# Design review: an antibody Fv against a Streptomyces acyl carrier protein

Target, an acyl carrier protein from an unclassified Streptomyces: MRSPLSVGGGILRILSKVFVTPEKSMSFDELKDIMIAMGIPDSDIRLDASREEAGLDSIAVVELALLLRSERGLQVTEDELAAAGTIGDVAALVAVR

Starting Fv (heavy chain H:, light chain L:, each numbered sequentially; target residues carry no prefix): VH: EVQLQQSGPVLVKPGASVKISCKASGYRRRNNIIHWVRQSNGKSLEWIGRIISVFDDTSYKHNFKDKASLTVDKSSSTAYMELHSLTSEDSAVYYCARRFSGYWGQGTTLTVSS VL: QAVVTQESALTTSPGETVTLTCRSSTGDDADLEFMNWVQEKPDHLFTGLIAGTSIRIPGVPARFSGSLIGDKAALTITGAQTEDEAIYFCALPEKQRQVFGGGTKLTVL

A model of the two together, with the target as the first chain:
């Protein structure tokens, strides 16, 4: 999750923390729900699974990027997702937004 | 390949409700997200809402929250949109779509005539 | 809330290359990576063409491609055909909704 890039943890940082919504970053469980929504079987969604093992081909990667944006407002791009080797790498991408 | 078959055209009076169906067919049924869109005046497209069938999770554009109700019958792979308290302004062609506008139903023409 | 803007109309000829564009009013460059393209042919026949700015949907002819050009998402038809005469919409997914452009009417003469 991204807090405002304020200097030295000032008032803006405190206010951002109070107003930060969950939709700016997400947990692995939330990511898993999105992947289930697009049709990936629950059993294939493991942190150590490769994108191939989870069925994330090129069109599925695009669908995931679109869903992250439409469902949570996250702006994780297709290129960033394609560079992730495992679902754990994807989870790390969505955790820091 | 997935095909989306919608129910036929409907002519109703103001104040009525209608239920439009959208049935997915084909061997593959992996995507659980169905979007609904309408086209008024022959050009402008307006997103109405979407349902995530596996979670029964709905989201609506604000102006459709009291106008539309989205449901799914999972056993028949059929999504439904019920439209309430119809007025002539609701006359349009209504579409279901999947995979972010990649696959569209053939449309259902709704005419609300006094 | 974003507004998606498209050319209202373009004219091309069979065999020519034509480019349609979309832009978002938010000024957020990330919007350009999430544009989808849809074709509407007569009698309300809608067909998806491009997802996520550049990925051709399976079954779409290879003459259709998507890209970024400057601050716009672009749909390029390389070697336009008479059956490509249609209205083309771009769509931007935004938090829990989709925003459609006004559509570009492409005439092929």
């Amino acid at each position: 999750m991204r807090s405002p890039l304020s200097v030295g943890g000032g008032i803006l940082r405190i206010l951002s923390k109070v107003f930060v919504t969950p939709e700016k970053s997400m947990s692995f469980d939330e990511l898993k729900d999105i992947m289930i929504a697009m049709g990936i079987p629950d059993s294939d969604i493991r942190l150590d699974a490769s994108r191939e093992e989870a069925g994330l081909d090129s069109i599925a990667v695009v669908e995931l990027a679109l869903l992250l944006r439409s469902e949570r407002g996250l702006q994780v791009t297709e290129d960033e997702l394609a560079a992730a080797g495992t679902i754990g790498d994807v989870a790390a991408l969505v955790a820091v937004r | 390949e997935v095909q989306l078959q919608q129910s036929g055209p409907v002519l109703v009076k103001p104040g009525a409700s209608v239920k439009i169906s959208c049935k997915a067919s084909g061997y593959r049924r992996r995507n659980n997200i169905i979007h609904w869109v309408r086209q008024s005046n022959g050009k402008s497209l307006e997103w109405i809402g979407r349902i995530i069938s596996v979670f029964d999770d709905t989201s609506y554009k604000h102006n459709f929250k009291d106008k539309a109700s989205l449901t799914v019958d999972k056993s028949s792979s059929t999504a439904y949109m019920e439209l309430h308290s119809l007025t002539s302004e609701d006359s349009a062609v209504y579409y279901c779509a999947r995979r972010f506008s990649g696959y569209w139903g053939q449309g259902t023409t709704l005419t609300v005539s006094s | 809330q974003a507004v998606v803007t498209q050319e209202s109309a373009l004219t091309t000829s069979p065999g020519e290359t034509v480019t349609l564009t979309c832009r978002s009013s938010t000024g957020d460059d990330a919007d350009l990576e999430f544009m989808n393209w849809v074709q509407e042919k007569p009698d309300h026949l809608f067909t998806g063409l491009i997802a996520g700015t550049s990925i051709r949907i399976p079954g779409v002819p290879a003459r259709f491609s998507g890209s970024l050009i400057g601050d716009k998402a672009a749909l390029t038809i390389t070697g336009a055909q008479t059956e490509d005469e249609a209205i083309y919409f771009c769509a931007l997914p935004e938090k829990q909704r989709q925003v459609f452009g006004g559509g570009t009417k492409l005439t092929v003469l």

Every structure and outcome here was a computed prediction, not a laboratory measurement.

## 1. L:K95R

The predicted verdict on L:K95R, in CDR-L3, was a neutral change from the parent, the best design so far. Lysine only grazed target S70, and arginine extended that light contact to E71, R72 and G73. The charge was conserved and neither side chain engaged firmly, which probably explains the tie. The substitution was not kept.

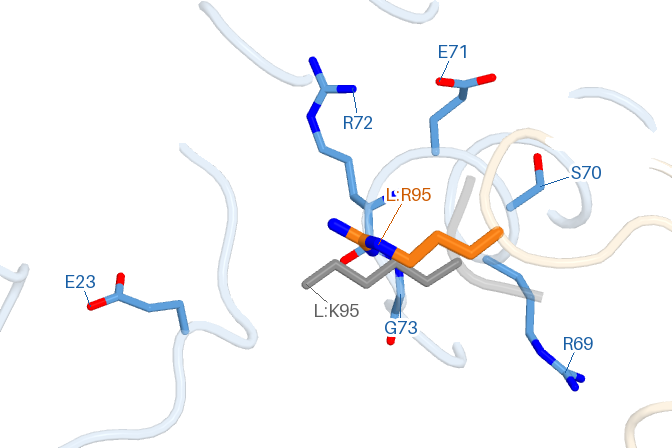
L:K95R with target E23 and R69 to G73, showing the old side chain in gray, the new one in orange and target residues in blue. Throughout, dashed lines are the polar contacts of just the one model drawn; the description keeps to bonds found in a majority of the models.

## 2. H:I52H

The CDR-H2 mutant H:I52H was predicted to bind less strongly than the parent and was dropped. Isoleucine had rested against target A37, whereas histidine hydrogen-bonded to the I36 backbone and lay against G39. The Fv moved, gaining contacts with target D57 and I59, but H:N32 and H:I33 lost their packing on A37 and H:N32 its bond to I36. The new polar bond apparently did not repay the lost nonpolar fit.

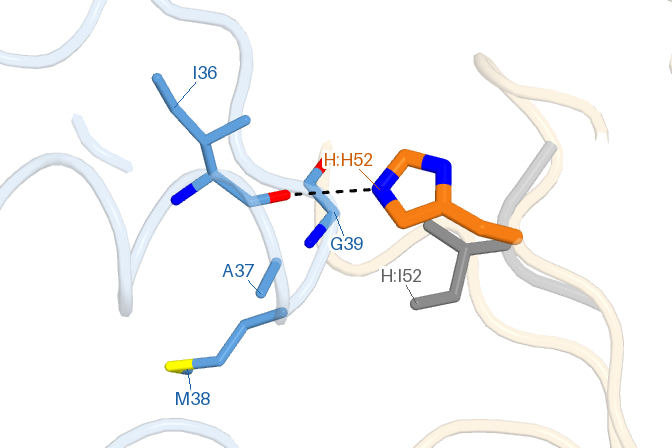
H:I52H with target I36 to G39, the parent overlaid on the new pose.

## 3. L:D31E

In predicted binding, the CDR-L1 mutant L:D31E was essentially unchanged, so the parent stayed. Aspartate had formed a salt bridge with target R69, which the longer glutamate hardly touched, and L:F34 also lost its packing there. New interactions may have compensated: H:R29 and H:R99 paired with target D44 and D57, and H:N31 hydrogen-bonded to E63.

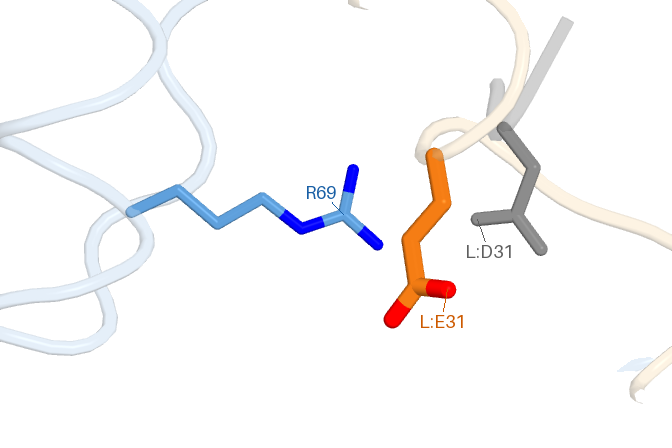
L:D31E beside target R69.

## 4. H:R30S

With H:R30S in CDR-H1, modelled binding stayed level. Both residues merely brushed target M38 and G39, suggesting that the long cationic side chain contributed little. Elsewhere, H:N31 reached E63 and H:R99 reached D57 and I59, while L:I55 came off V62. The parent was retained.

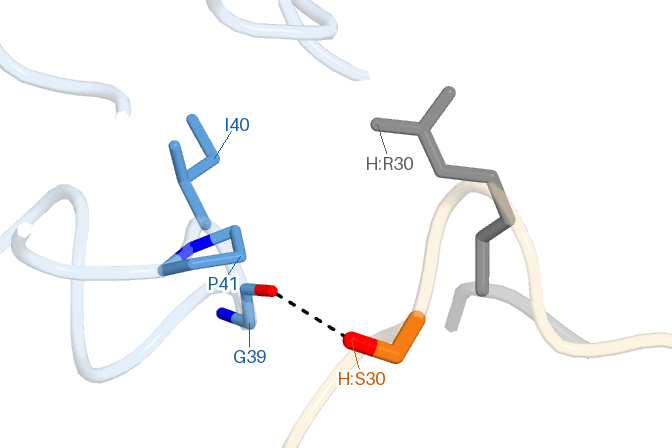
H:R30S near target G39, I40 and P41.

## 5. L:F34T

The CDR-L1 mutant L:F34T was expected to bind more weakly than the parent and was set aside. The phenyl ring had covered target A65, L66, R69 and Q75, but threonine kept only R69. A short, polar side chain probably could not span this patch or bury the nonpolar helix surface at A65 and L66.

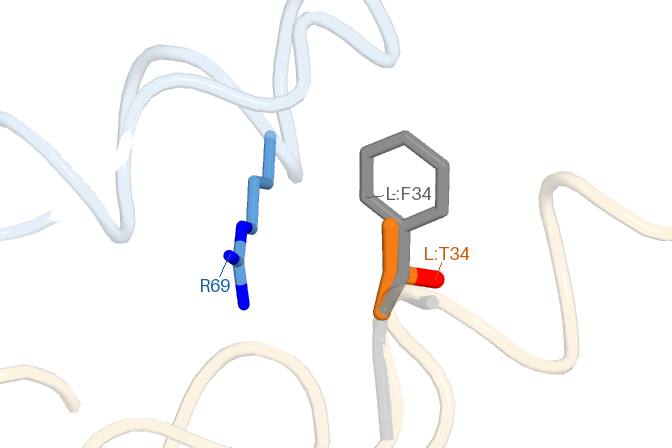
L:F34T with target R69, the parent overlaid on the new pose.

## 6. H:F55L

H:F55L, in CDR-H2, amounted to a predicted setback and was not kept. Phenylalanine had lain against target D33 and I36, while leucine met A37 in a shifted pose. H:R99 and H:F100 gained contacts, but H:I33 lost A37 and L:I55 lost V62. Leucine is hydrophobic too, so its shorter, branched shape may have been the difficulty.

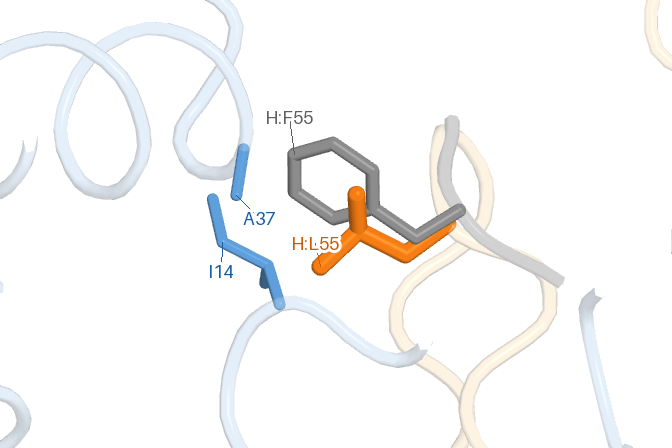
H:F55L with target I14 and A37, the parent overlaid on the new pose.

## 7. H:N31G

The CDR-H1 mutant H:N31G was computed to bind about as strongly as the parent, which remained in place. Asparagine had skimmed target A37, M38, G39 and E63, and glycine skimmed only M38. As the pose moved, losses that included the salt bridge from H:R50 to E71 were seemingly balanced by H:F55 meeting A37 and H:R99 meeting D57 and I59.

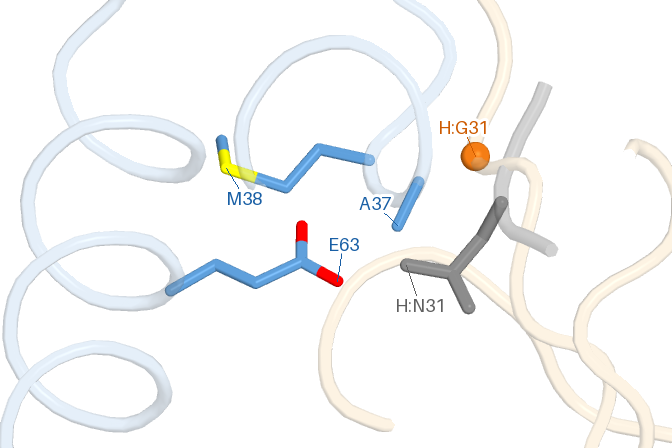
H:N31G near target A37, M38 and E63.

## 8. H:F55M

As for predicted binding, H:F55M left it about the same and was not adopted. Like leucine, methionine exchanged target D33 and I36 for A37 in a shifted pose, with the same gains at H:R99 and H:F100. This time, however, H:I33 and L:I55 held their contacts. The flexible, unbranched side chain may have fitted where leucine did not, so an aromatic ring seemed dispensable.

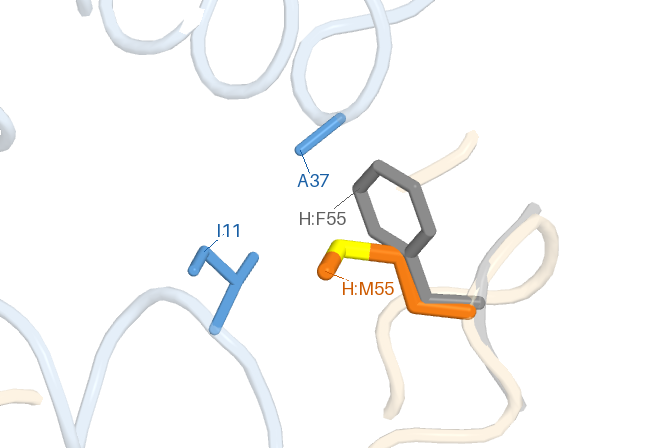
H:F55M with target I11 and A37, the parent overlaid on the new pose.

## 9. L:A30V

Given L:A30V in CDR-L1, computed binding held steady, and the parent stood. Alanine had sat against target Q75, whereas valine only grazed R69. The repositioned Fv added a salt bridge from H:R29 to D44 and packing from H:F100 to V62, but the extra bulk itself found no snug site.

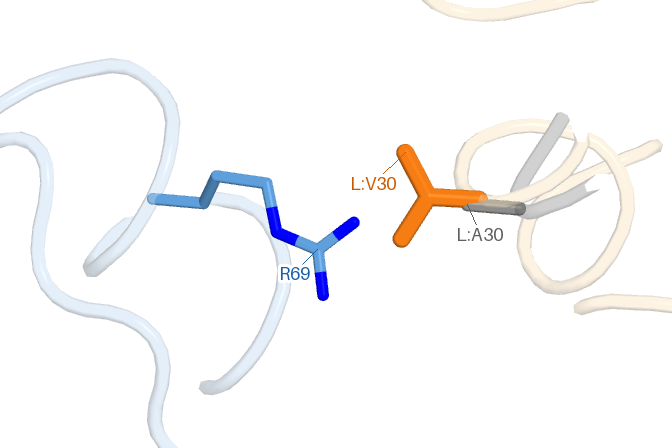
L:A30V with target R69, the parent overlaid on the new pose.

## 10. L:G52D

For L:G52D in CDR-L2, expected binding was weaker than the parent's, so glycine stayed. It had been in faint contact with target V62 and L66. Aspartate pressed against V62, and L:F34 lost its hold on L66. The added side chain probably crowded this nonpolar patch, where a carboxylate would also be costly to strip of water.

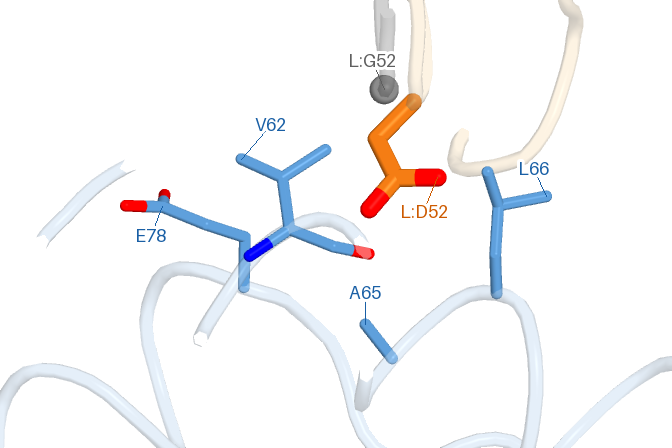
L:G52D among target V62, A65, L66 and E78.

## 11. L:E94V

The prediction for L:E94V, in CDR-L3, came out neutral, and the substitution was not carried forward. Neither residue made a consistent target contact, which probably explains why removing the charge mattered little. The pose moved and L:I55 slipped off V62 without evident cost.

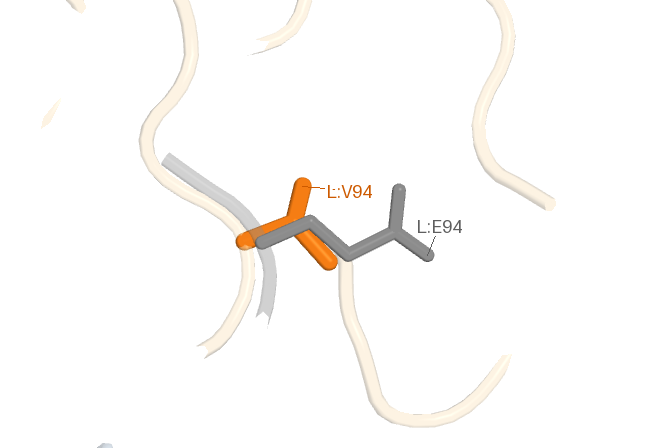
L:E94V with the parent overlaid on the new pose and no target residue near enough to draw.

## 12. L:F34W

The L:F34W mutant was modelled as binding about as strongly as the parent and did not replace it. Tryptophan still covered target A65, L66 and R69, though not Q75. Contacts also appeared from H:R29 to G39, H:N31 to E63 and L:Q96 to E71. Set beside threonine, this suggested that a broad aromatic face mattered, with no benefit from enlarging it.

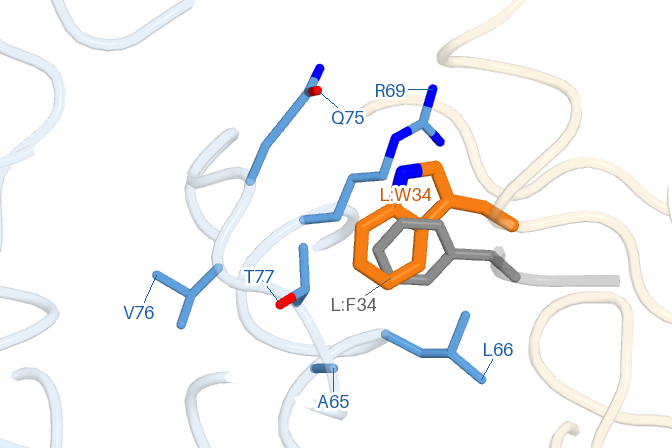
L:F34W with target A65, L66, R69 and Q75 to T77.

## 13. L:G52P

Predicted binding was impaired in L:G52P, which was discarded. Proline settled against target L66, where glycine had only brushed V62 and L66. The contacts alone did not explain the loss. Since aspartate also fared worse, the position may need glycine's small size or backbone freedom.

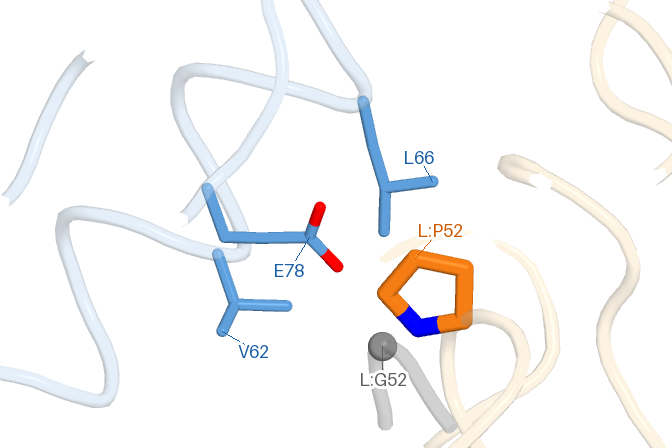
L:G52P near target V62, L66 and E78.

## 14. L:F34R

With L:F34R, predicted binding dropped sharply, and the parent was kept. The mutant could not be placed reliably on the target, so its contacts were unknown. Plausibly, arginine both removed the aromatic cover over target A65 and L66 and brought a positive charge close to R69. That reading agreed with tryptophan being tolerated and threonine not.

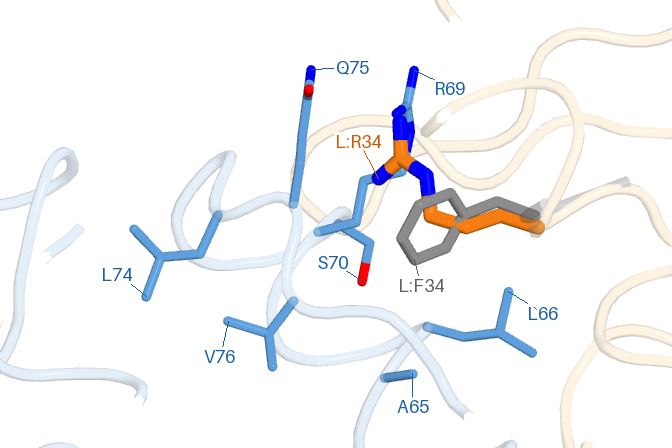
L:F34R laid onto the parent's pose, with target A65, L66, R69, S70 and L74 to V76.

## 15. L:I55T

Binding of the CDR-L2 mutant L:I55T was expected to be on par with the parent's, and isoleucine stayed. Threonine kept target V62 and traded E78 for S58. The pose shifted, with H:R50 losing its salt bridge to E71 and L:E33 gaining one to R69, among other exchanges. A smaller, more polar β-branched residue appeared adequate here.

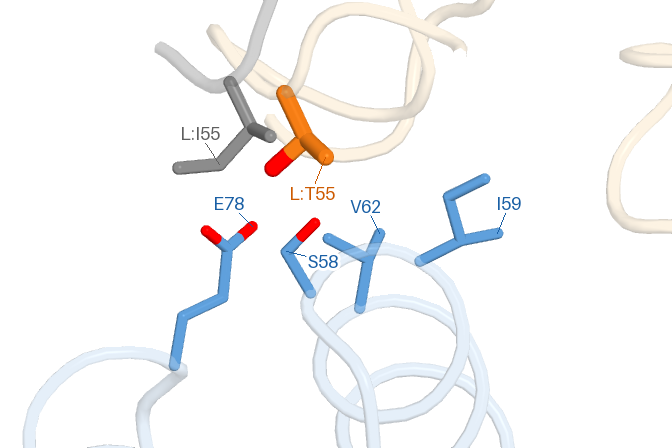
L:I55T with target S58, I59, V62 and E78.

## 16. H:N32G

H:N32G, in CDR-H1, was a large predicted improvement and became the new parent. Asparagine had hydrogen-bonded to the target backbone at I36 and, through its own backbone, at A37, against which it also packed. Glycine only lightly touched A37, M38 and G39.

The Fv resettled, with H:F55 meeting A37 and H:R99 pairing with target D57 and leaning on I59. H:F55 left D33, and the salt bridges from H:R50 to E71 and L:D31 to R69 were lost. Glycine may have relieved a constraint on the loop, but similar gains had appeared in neutral mutants, so the contacts did not account for the size of the effect.

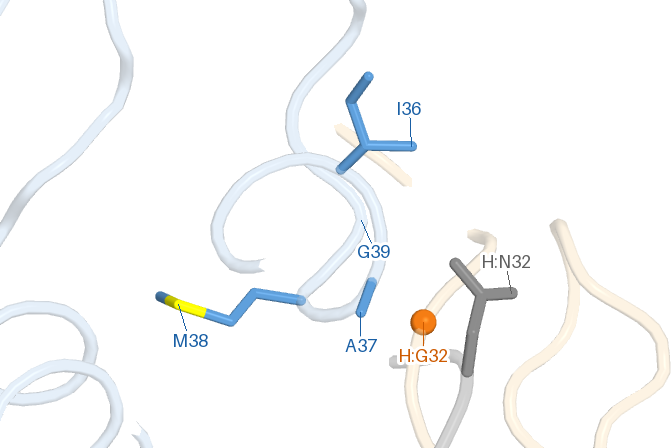
H:N32G beside target I36 to G39.

## 17. L:P93D

Made on the H:N32G parent, the CDR-L3 mutant L:P93D was predicted to bind about equally well and was not retained. Aspartate lay against target L66 as proline had. New hydrogen bonds from H:R29 to the G55 backbone and from L:Q96 to S70 may have offset the loss of packing between H:Y103 and I59.

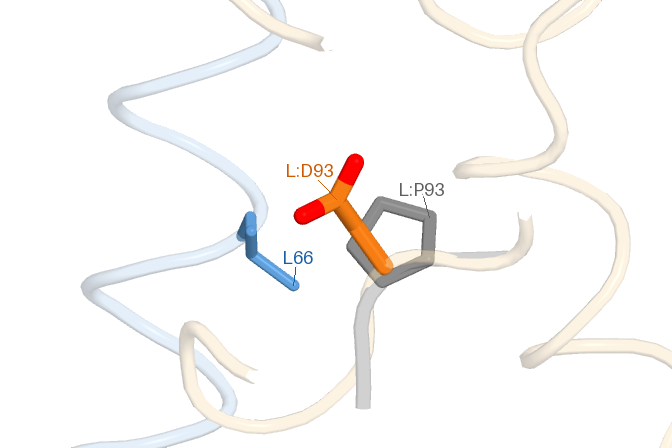
L:P93D with target L66, the parent overlaid on the new pose.

## 18. H:G102F

In modelled binding, the CDR-H3 mutant H:G102F improved on the H:N32G parent and was carried forward. Glycine had made no lasting contact, whereas phenylalanine lay across target I59, E63 and L66. The ring probably buried helix surface that had been underused.

In the adjusted pose, H:R99 moved from target D57 and I59 to E63, H:R50 regained its salt bridge with E71, and H:F55 packed against I36, while H:F100 left V62. These rearrangements may also have contributed.

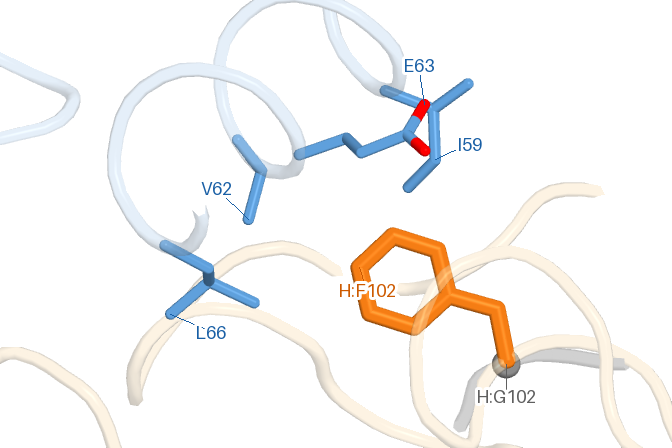
H:G102F with target I59, V62, E63 and L66, the parent overlaid on the new pose.

## The resulting design and the target's preferences

The best design was H:N32G/H:G102F, predicted to bind far better than the starting Fv, with a confidently modelled interface.

Its sequence: VH: EVQLQQSGPVLVKPGASVKISCKASGYRRRNGIIHWVRQSNGKSLEWIGRIISVFDDTSYKHNFKDKASLTVDKSSSTAYMELHSLTSEDSAVYYCARRFSFYWGQGTTLTVSS VL: QAVVTQESALTTSPGETVTLTCRSSTGDDADLEFMNWVQEKPDHLFTGLIAGTSIRIPGVPARFSGSLIGDKAALTITGAQTEDEAIYFCALPEKQRQVFGGGTKLTVL

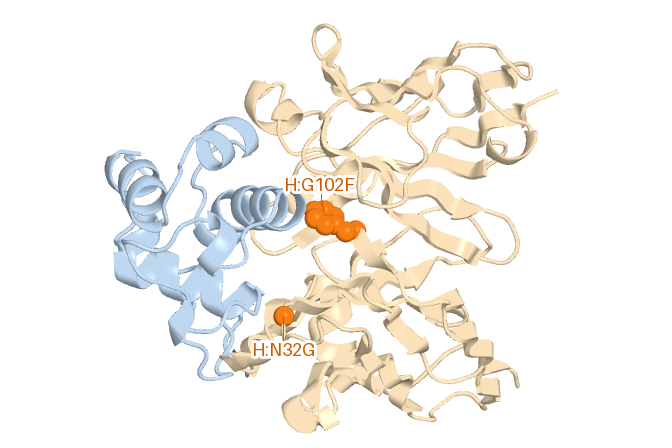
The whole final complex, with the target in pale blue, the binder in pale orange and the H:N32G/H:G102F substitutions as orange spheres.

The predictions favored aromatic cover over the target helix running from I59 to E71. H:F100, H:F102 and L:F34 converged on L66, with phenylalanine outperforming glycine at H:102 and either phenylalanine or tryptophan serving at L:34. A second nonpolar patch, I36 and A37, was held by H:I33, H:I52, H:V54 and H:F55, the last replaceable by methionine. Glycine was preferred beside these patches, at H:32 and L:52.

Around this core, H:R99 paired with E63, H:R50 with E71 and L:D31 with R69, while the CDR-L3 backbone hydrogen-bonded to R69 and S70. Complementary charges suited these sites, although individual salt bridges came and went without deciding the outcome.

The predictions disfavored a small polar or cationic residue at L:34, aspartate or proline at L:52, histidine at H:52 and leucine at H:55. The substitutions tried at the loosely engaged H:30, H:31, L:94 and L:95 brought no predicted gain.